Q: The target is an ADP-ribosylglycohydrolase family protein from Actinomycetes.

Target sequence: MTADSSPHGPLERALSSLRGLAVGDALGSQYFVPVNYPLLKHRETPPGPWQWTDDTEMACSVVAVLAAHHRIDQDELARSFAVHHDFDRGYGPAVNRLLRLVREGGDWRELASALFNGQGSWGNGAAMRIAPLGAWYANDPEQATHQAEISAYPTHQHREAVVGAMAVAAAAALAADPAGPPSPGDLLDGVIALVPKSAVGAGLRRARDMLDYADAGTVAAVLGCGRRTTAHDTVPFALWSAARALGDYERGFWTTAQVGGDVDTTCAIVGGVVASGKAGAPPEAWTRRTEAFPDWLQVG

Starting minibinder: MSLKEKLKELMKKYGNPEEKYESDSKLSFEQFKNKVLRLVSKKYRSKGVEFDSEEELLSLFEDYLKEYKEYKK

A: Every structure and outcome here is a computed prediction, not a measurement.

Q: Does L37F/K43F/Y68K weaken binding?

A: No, it is predicted to strengthen it. Binder position 43 trades a hydrogen bond to the target's Y91 backbone for packing against F87. K68 keeps the tyrosine's contact with target F87 and adds a salt bridge to D88, while position 37 still only grazes target V33. The pose also shifts, and no single replacement can take the credit. All three carry forward.

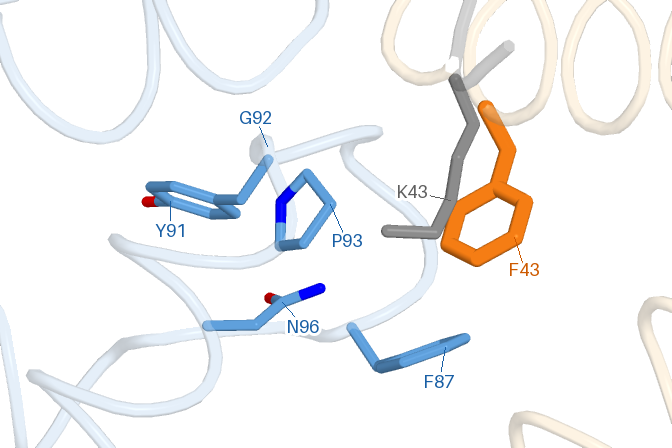
K43F near target F87, Y91 and P93, with the old side chain gray, the new one orange and target residues blue. These views use one predicted model apiece and draw its polar contacts as dashes; some don't hold up in repeat predictions, and the text doesn't count them.

Q: Should I prioritize E19A?

A: No particular reason; predicted binding is about the same. Alanine removes a negative charge from a binder loop near target D88, but that repulsion apparently costs little. E19 stays.

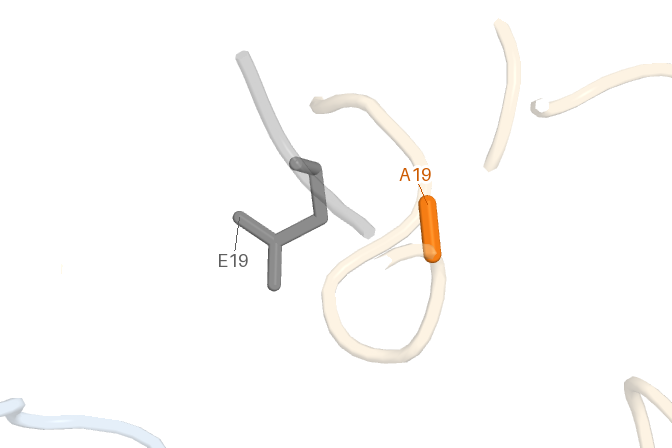
E19A, with the old binder laid onto the new pose and no target residue close enough to draw.

Q: Does the L27W/R38S/K42A mutant hold onto the target as well as the best design so far?

A: No, it is modelled to hold less well. Alanine at 42 still touches target F32 but loses the lysine's salt bridges to D54 and D264, a likely cause. Serine at 38 exchanges contacts with target S29, V33 and Q51 for a hydrogen bond to Q30, and W27 merely brushes target Q51. The mutant is dropped.

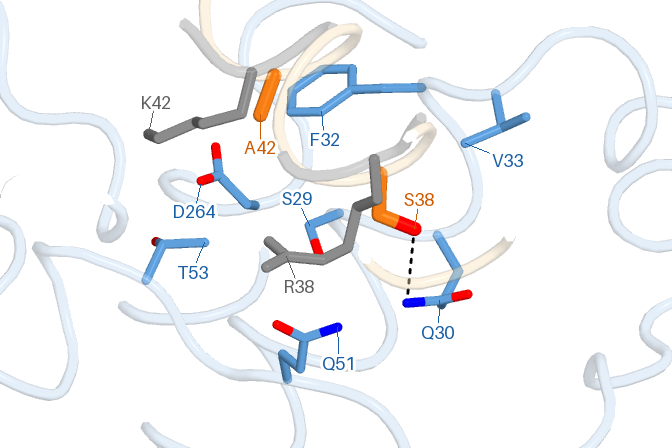
K42A and R38S near target S29, Q30, F32 and D264.

Q: Is binding impaired by R38W/F51N?

A: No, in the prediction it's preserved. Tryptophan keeps the arginine's contacts with target S29, V33 and Q51 and adds T53, suggesting that position 38 needs no charge. Binder position 51 loses only faint contacts with target F32 and Y37. Neither replacement is adopted.

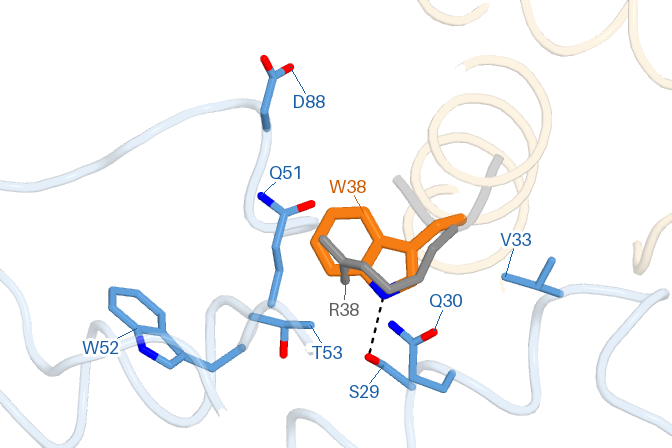
R38W near target S29, V33, Q51 and T53.

Q: Is E67Q a gain-of-affinity replacement?

A: Yes, predicted affinity improves, and it carries forward. Both side chains only skim target F87, so local contacts don't explain the gain. Elsewhere some contacts go and others form, including a salt bridge from binder E50 to target R227.

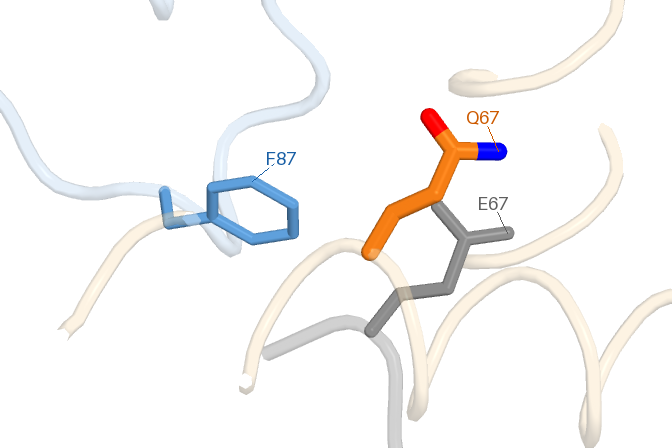
E67Q beside target F87.

Q: Does R38Y/K47Q/K68Y weaken binding?

A: Yes, predicted binding falls sharply, and the mutant is set aside. Tyrosine at 38 hydrogen-bonds to target T53 and D264 instead of S29 and the Q51 backbone. It may crowd binder K42, which loses touch with target T53. Position 68 also gives up its salt bridge to target D88, and position 47 most of its contact with target P93, so the blame can't be assigned.

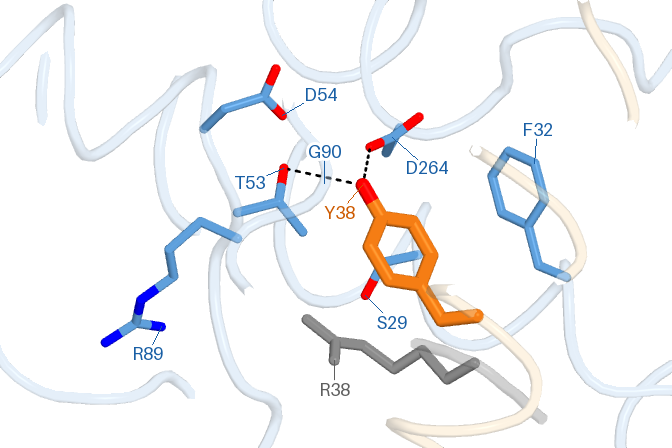
R38Y near target S29, F32, T53 and D264.

Q: Should I prioritize F43L/R45Y/Y64H when choosing binders to make?

A: No, deprioritize it; computed binding falls. Leucine at 43 lies against target G90 instead of F87, and the lost ring contact may be the cost. Tyrosine at 45 stays on target F32 and adds hydrogen bonds to the G261 and D262 backbones, while histidine at 64 preserves the contacts with target F87 and D88.

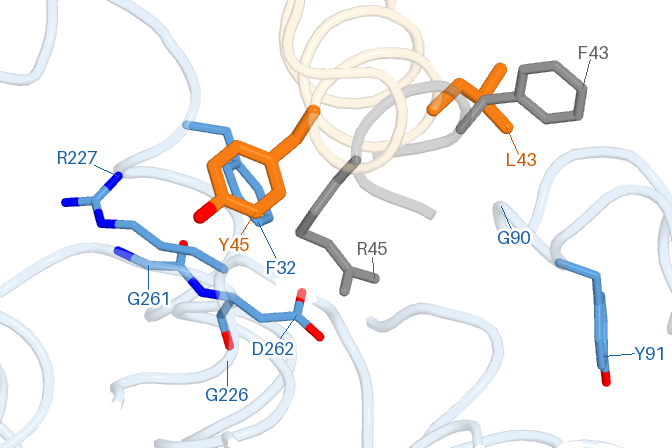
R45Y and F43L near target F32, G90, G261 and D262.

Q: Does the F43Y mutant hold on as well as the best design so far?

A: Yes, about as well in the model. Either ring rests against target F87, and the hydroxyl seems to add nothing. F43 stays.

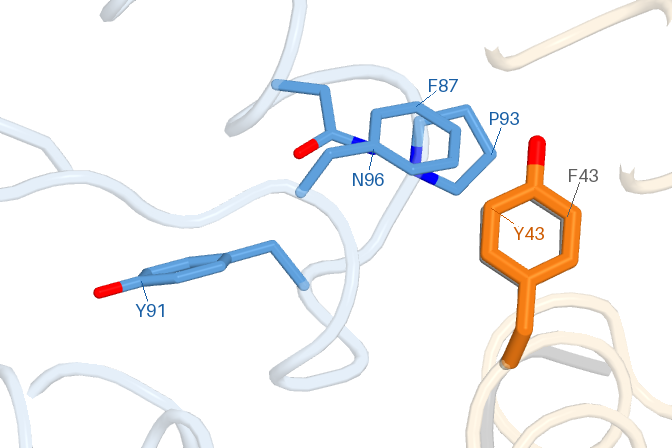
F43Y near target F87, Y91 and P93.

Q: Is binding impaired by E18F/F37I?

A: Not at all; it's predicted to be enhanced, and both carry forward. Neither residue at binder loop position 18 makes lasting contact with the target. Isoleucine at 37 keeps the phenylalanine's contact with target V33 but loses P34. The contacts offer no clear reason for the improvement.

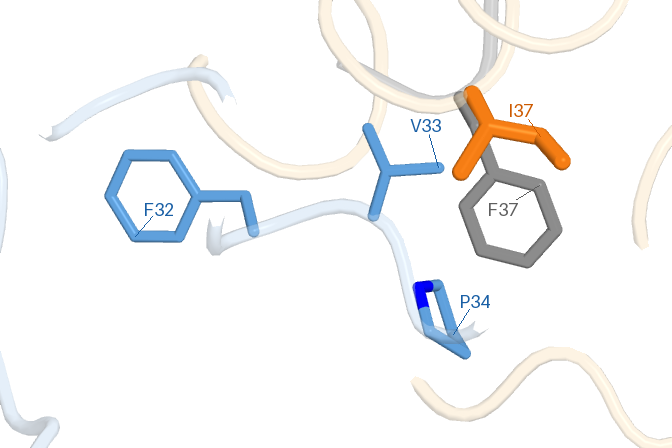
F37I near target F32, V33 and P34.

Q: Does P17H bring a gain in affinity?

A: No, it reduces predicted affinity, so P17 stays. The proline lightly touches target D88, whereas histidine finds no stable partner, and binder K20 loses its salt bridge to target D86. Proline's rigidity may help position this loop.

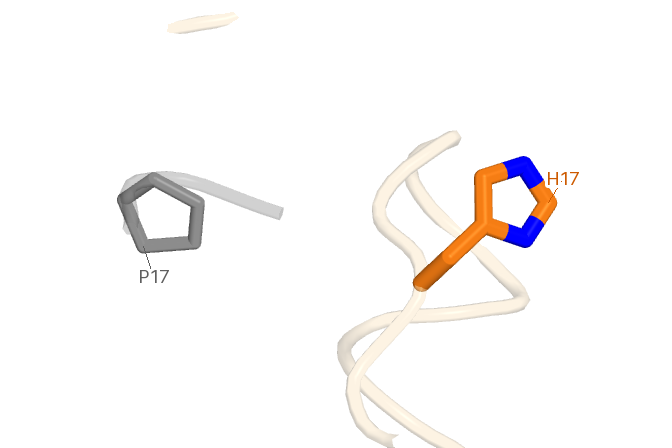
P17H, with the old binder laid onto the new pose and no target residue near enough to show.

Q: Does K42R/F43Q/R45F weaken binding?

A: Yes, greatly in the prediction, and none is kept. Arginine at 42 retains the salt bridges to target D54, D55 and D264, so those alone don't suffice. Glutamine at 43 leaves target F87, and phenylalanine at 45 swaps a salt bridge to target D262 for packing around it. Any of the three could be responsible.

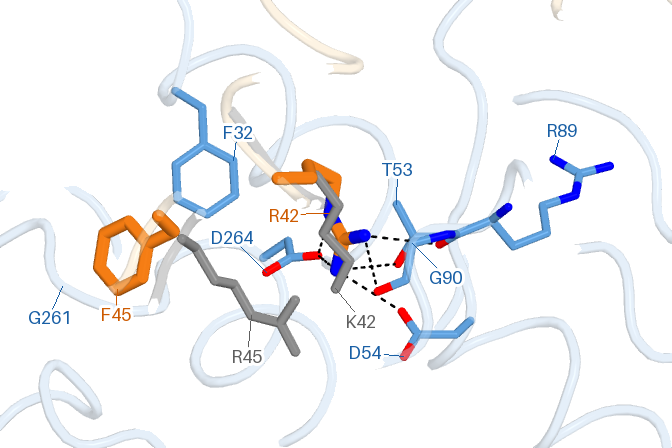
K42R and R45F near target F32, D54, G261 and D264.

Q: Should I prioritize K8E/F43H?

A: No, deprioritize it; expected binding drops steeply. Binder position 8 has no consistent target contact either way, while histidine at 43 meets target P93 instead of F87. The smaller, more polar ring is the likelier cause, though an effect of the charge reversal can't be excluded.

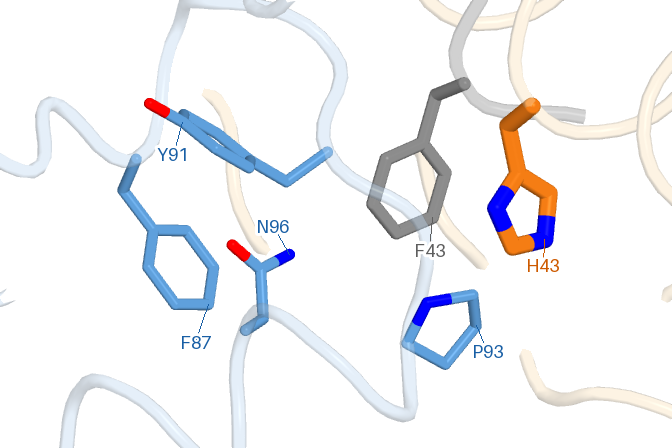
F43H near target F87, Y91 and P93.

Q: Does the K42E mutant still hold onto the target as well?

A: No, it is predicted to hold far less well, and K42 stays. The lysine pairs with target D54, D55 and D264, which would presumably repel a glutamate. The model can't place this mutant reliably, so its contacts are unknown.

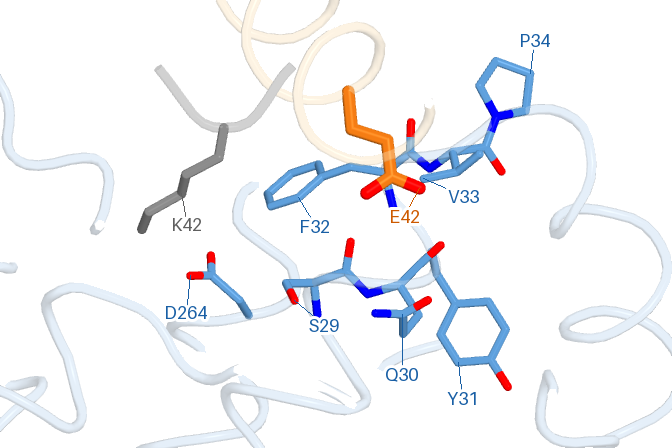
K42E laid onto the earlier design's pose, near target F32 and D264.

Q: Is binding impaired by S41P/E70D?

A: Yes, severely in the model, which settles on no trustworthy arrangement. Neither is kept. Binder S41 sits against target F32, whereas E70 has no regular partner. Proline plausibly distorts the binder's third helix right beside K42, though its effect isn't isolated.

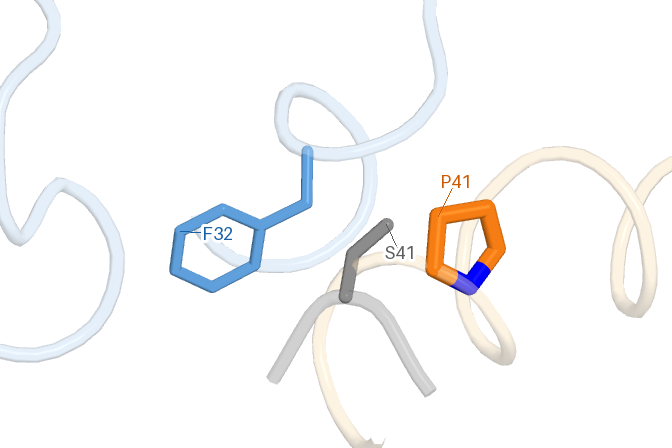
S41P laid onto the earlier design's pose, beside target F32.

Q: Is S41N a gain-of-affinity replacement?

A: No, it greatly reduces computed affinity and is discarded. Asparagine keeps the contact with target F32 and even adds a hydrogen bond to its backbone, so the contacts don't account for the loss. Space may be tight there.

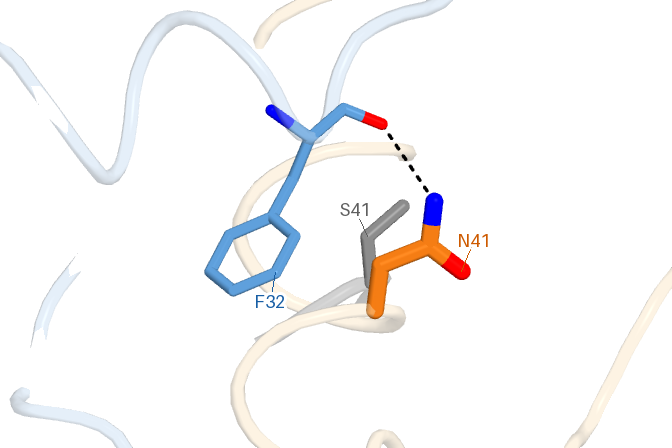
S41N beside target F32.

Q: Which design is best overall?

A: The one carrying E18F/L37I/K43F/E67Q/Y68K, which is predicted to bind far better than the start, with a confidently modelled interface.

Its sequence: MSLKEKLKELMKKYGNPFEKYESDSKLSFEQFKNKVIRLVSKFYRSKGVEFDSEEELLSLFEDYLKQKKEYKK

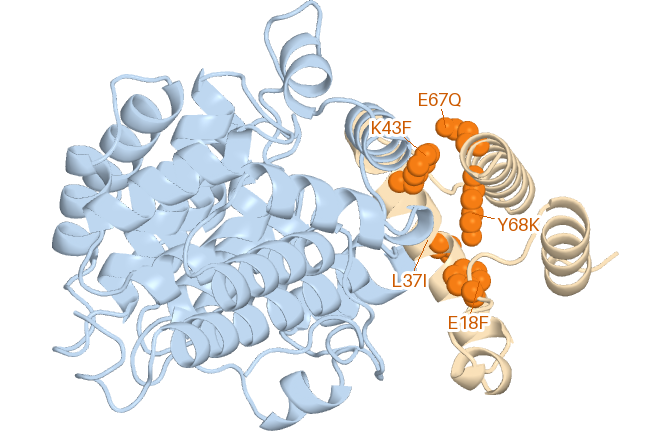
The final complex, with the target pale blue, the binder pale orange and side chains that differ from the start as orange spheres.

Q: What does this target want from a binder?

A: The predictions favor positive side chains facing its aspartates: above all binder K42 at target D54, D55 and D264, and probably R45 at D262 and K68 at D88. They also favor aromatic rings around target F87, with phenylalanine or tyrosine at binder position 43, joined by Y64 and Y71 from the fourth helix.

Elsewhere on the binder, they favor a small serine at 41 against target F32, arginine or tryptophan at 38 near target S29, glutamine over glutamate at 67, and proline at 17. They argue against an acid at 42 and asparagine at 41. Less certainly, because these come with other replacements, they disfavor proline at 41, alanine at 42, serine or tyrosine at 38, and leucine, glutamine or histidine at 43.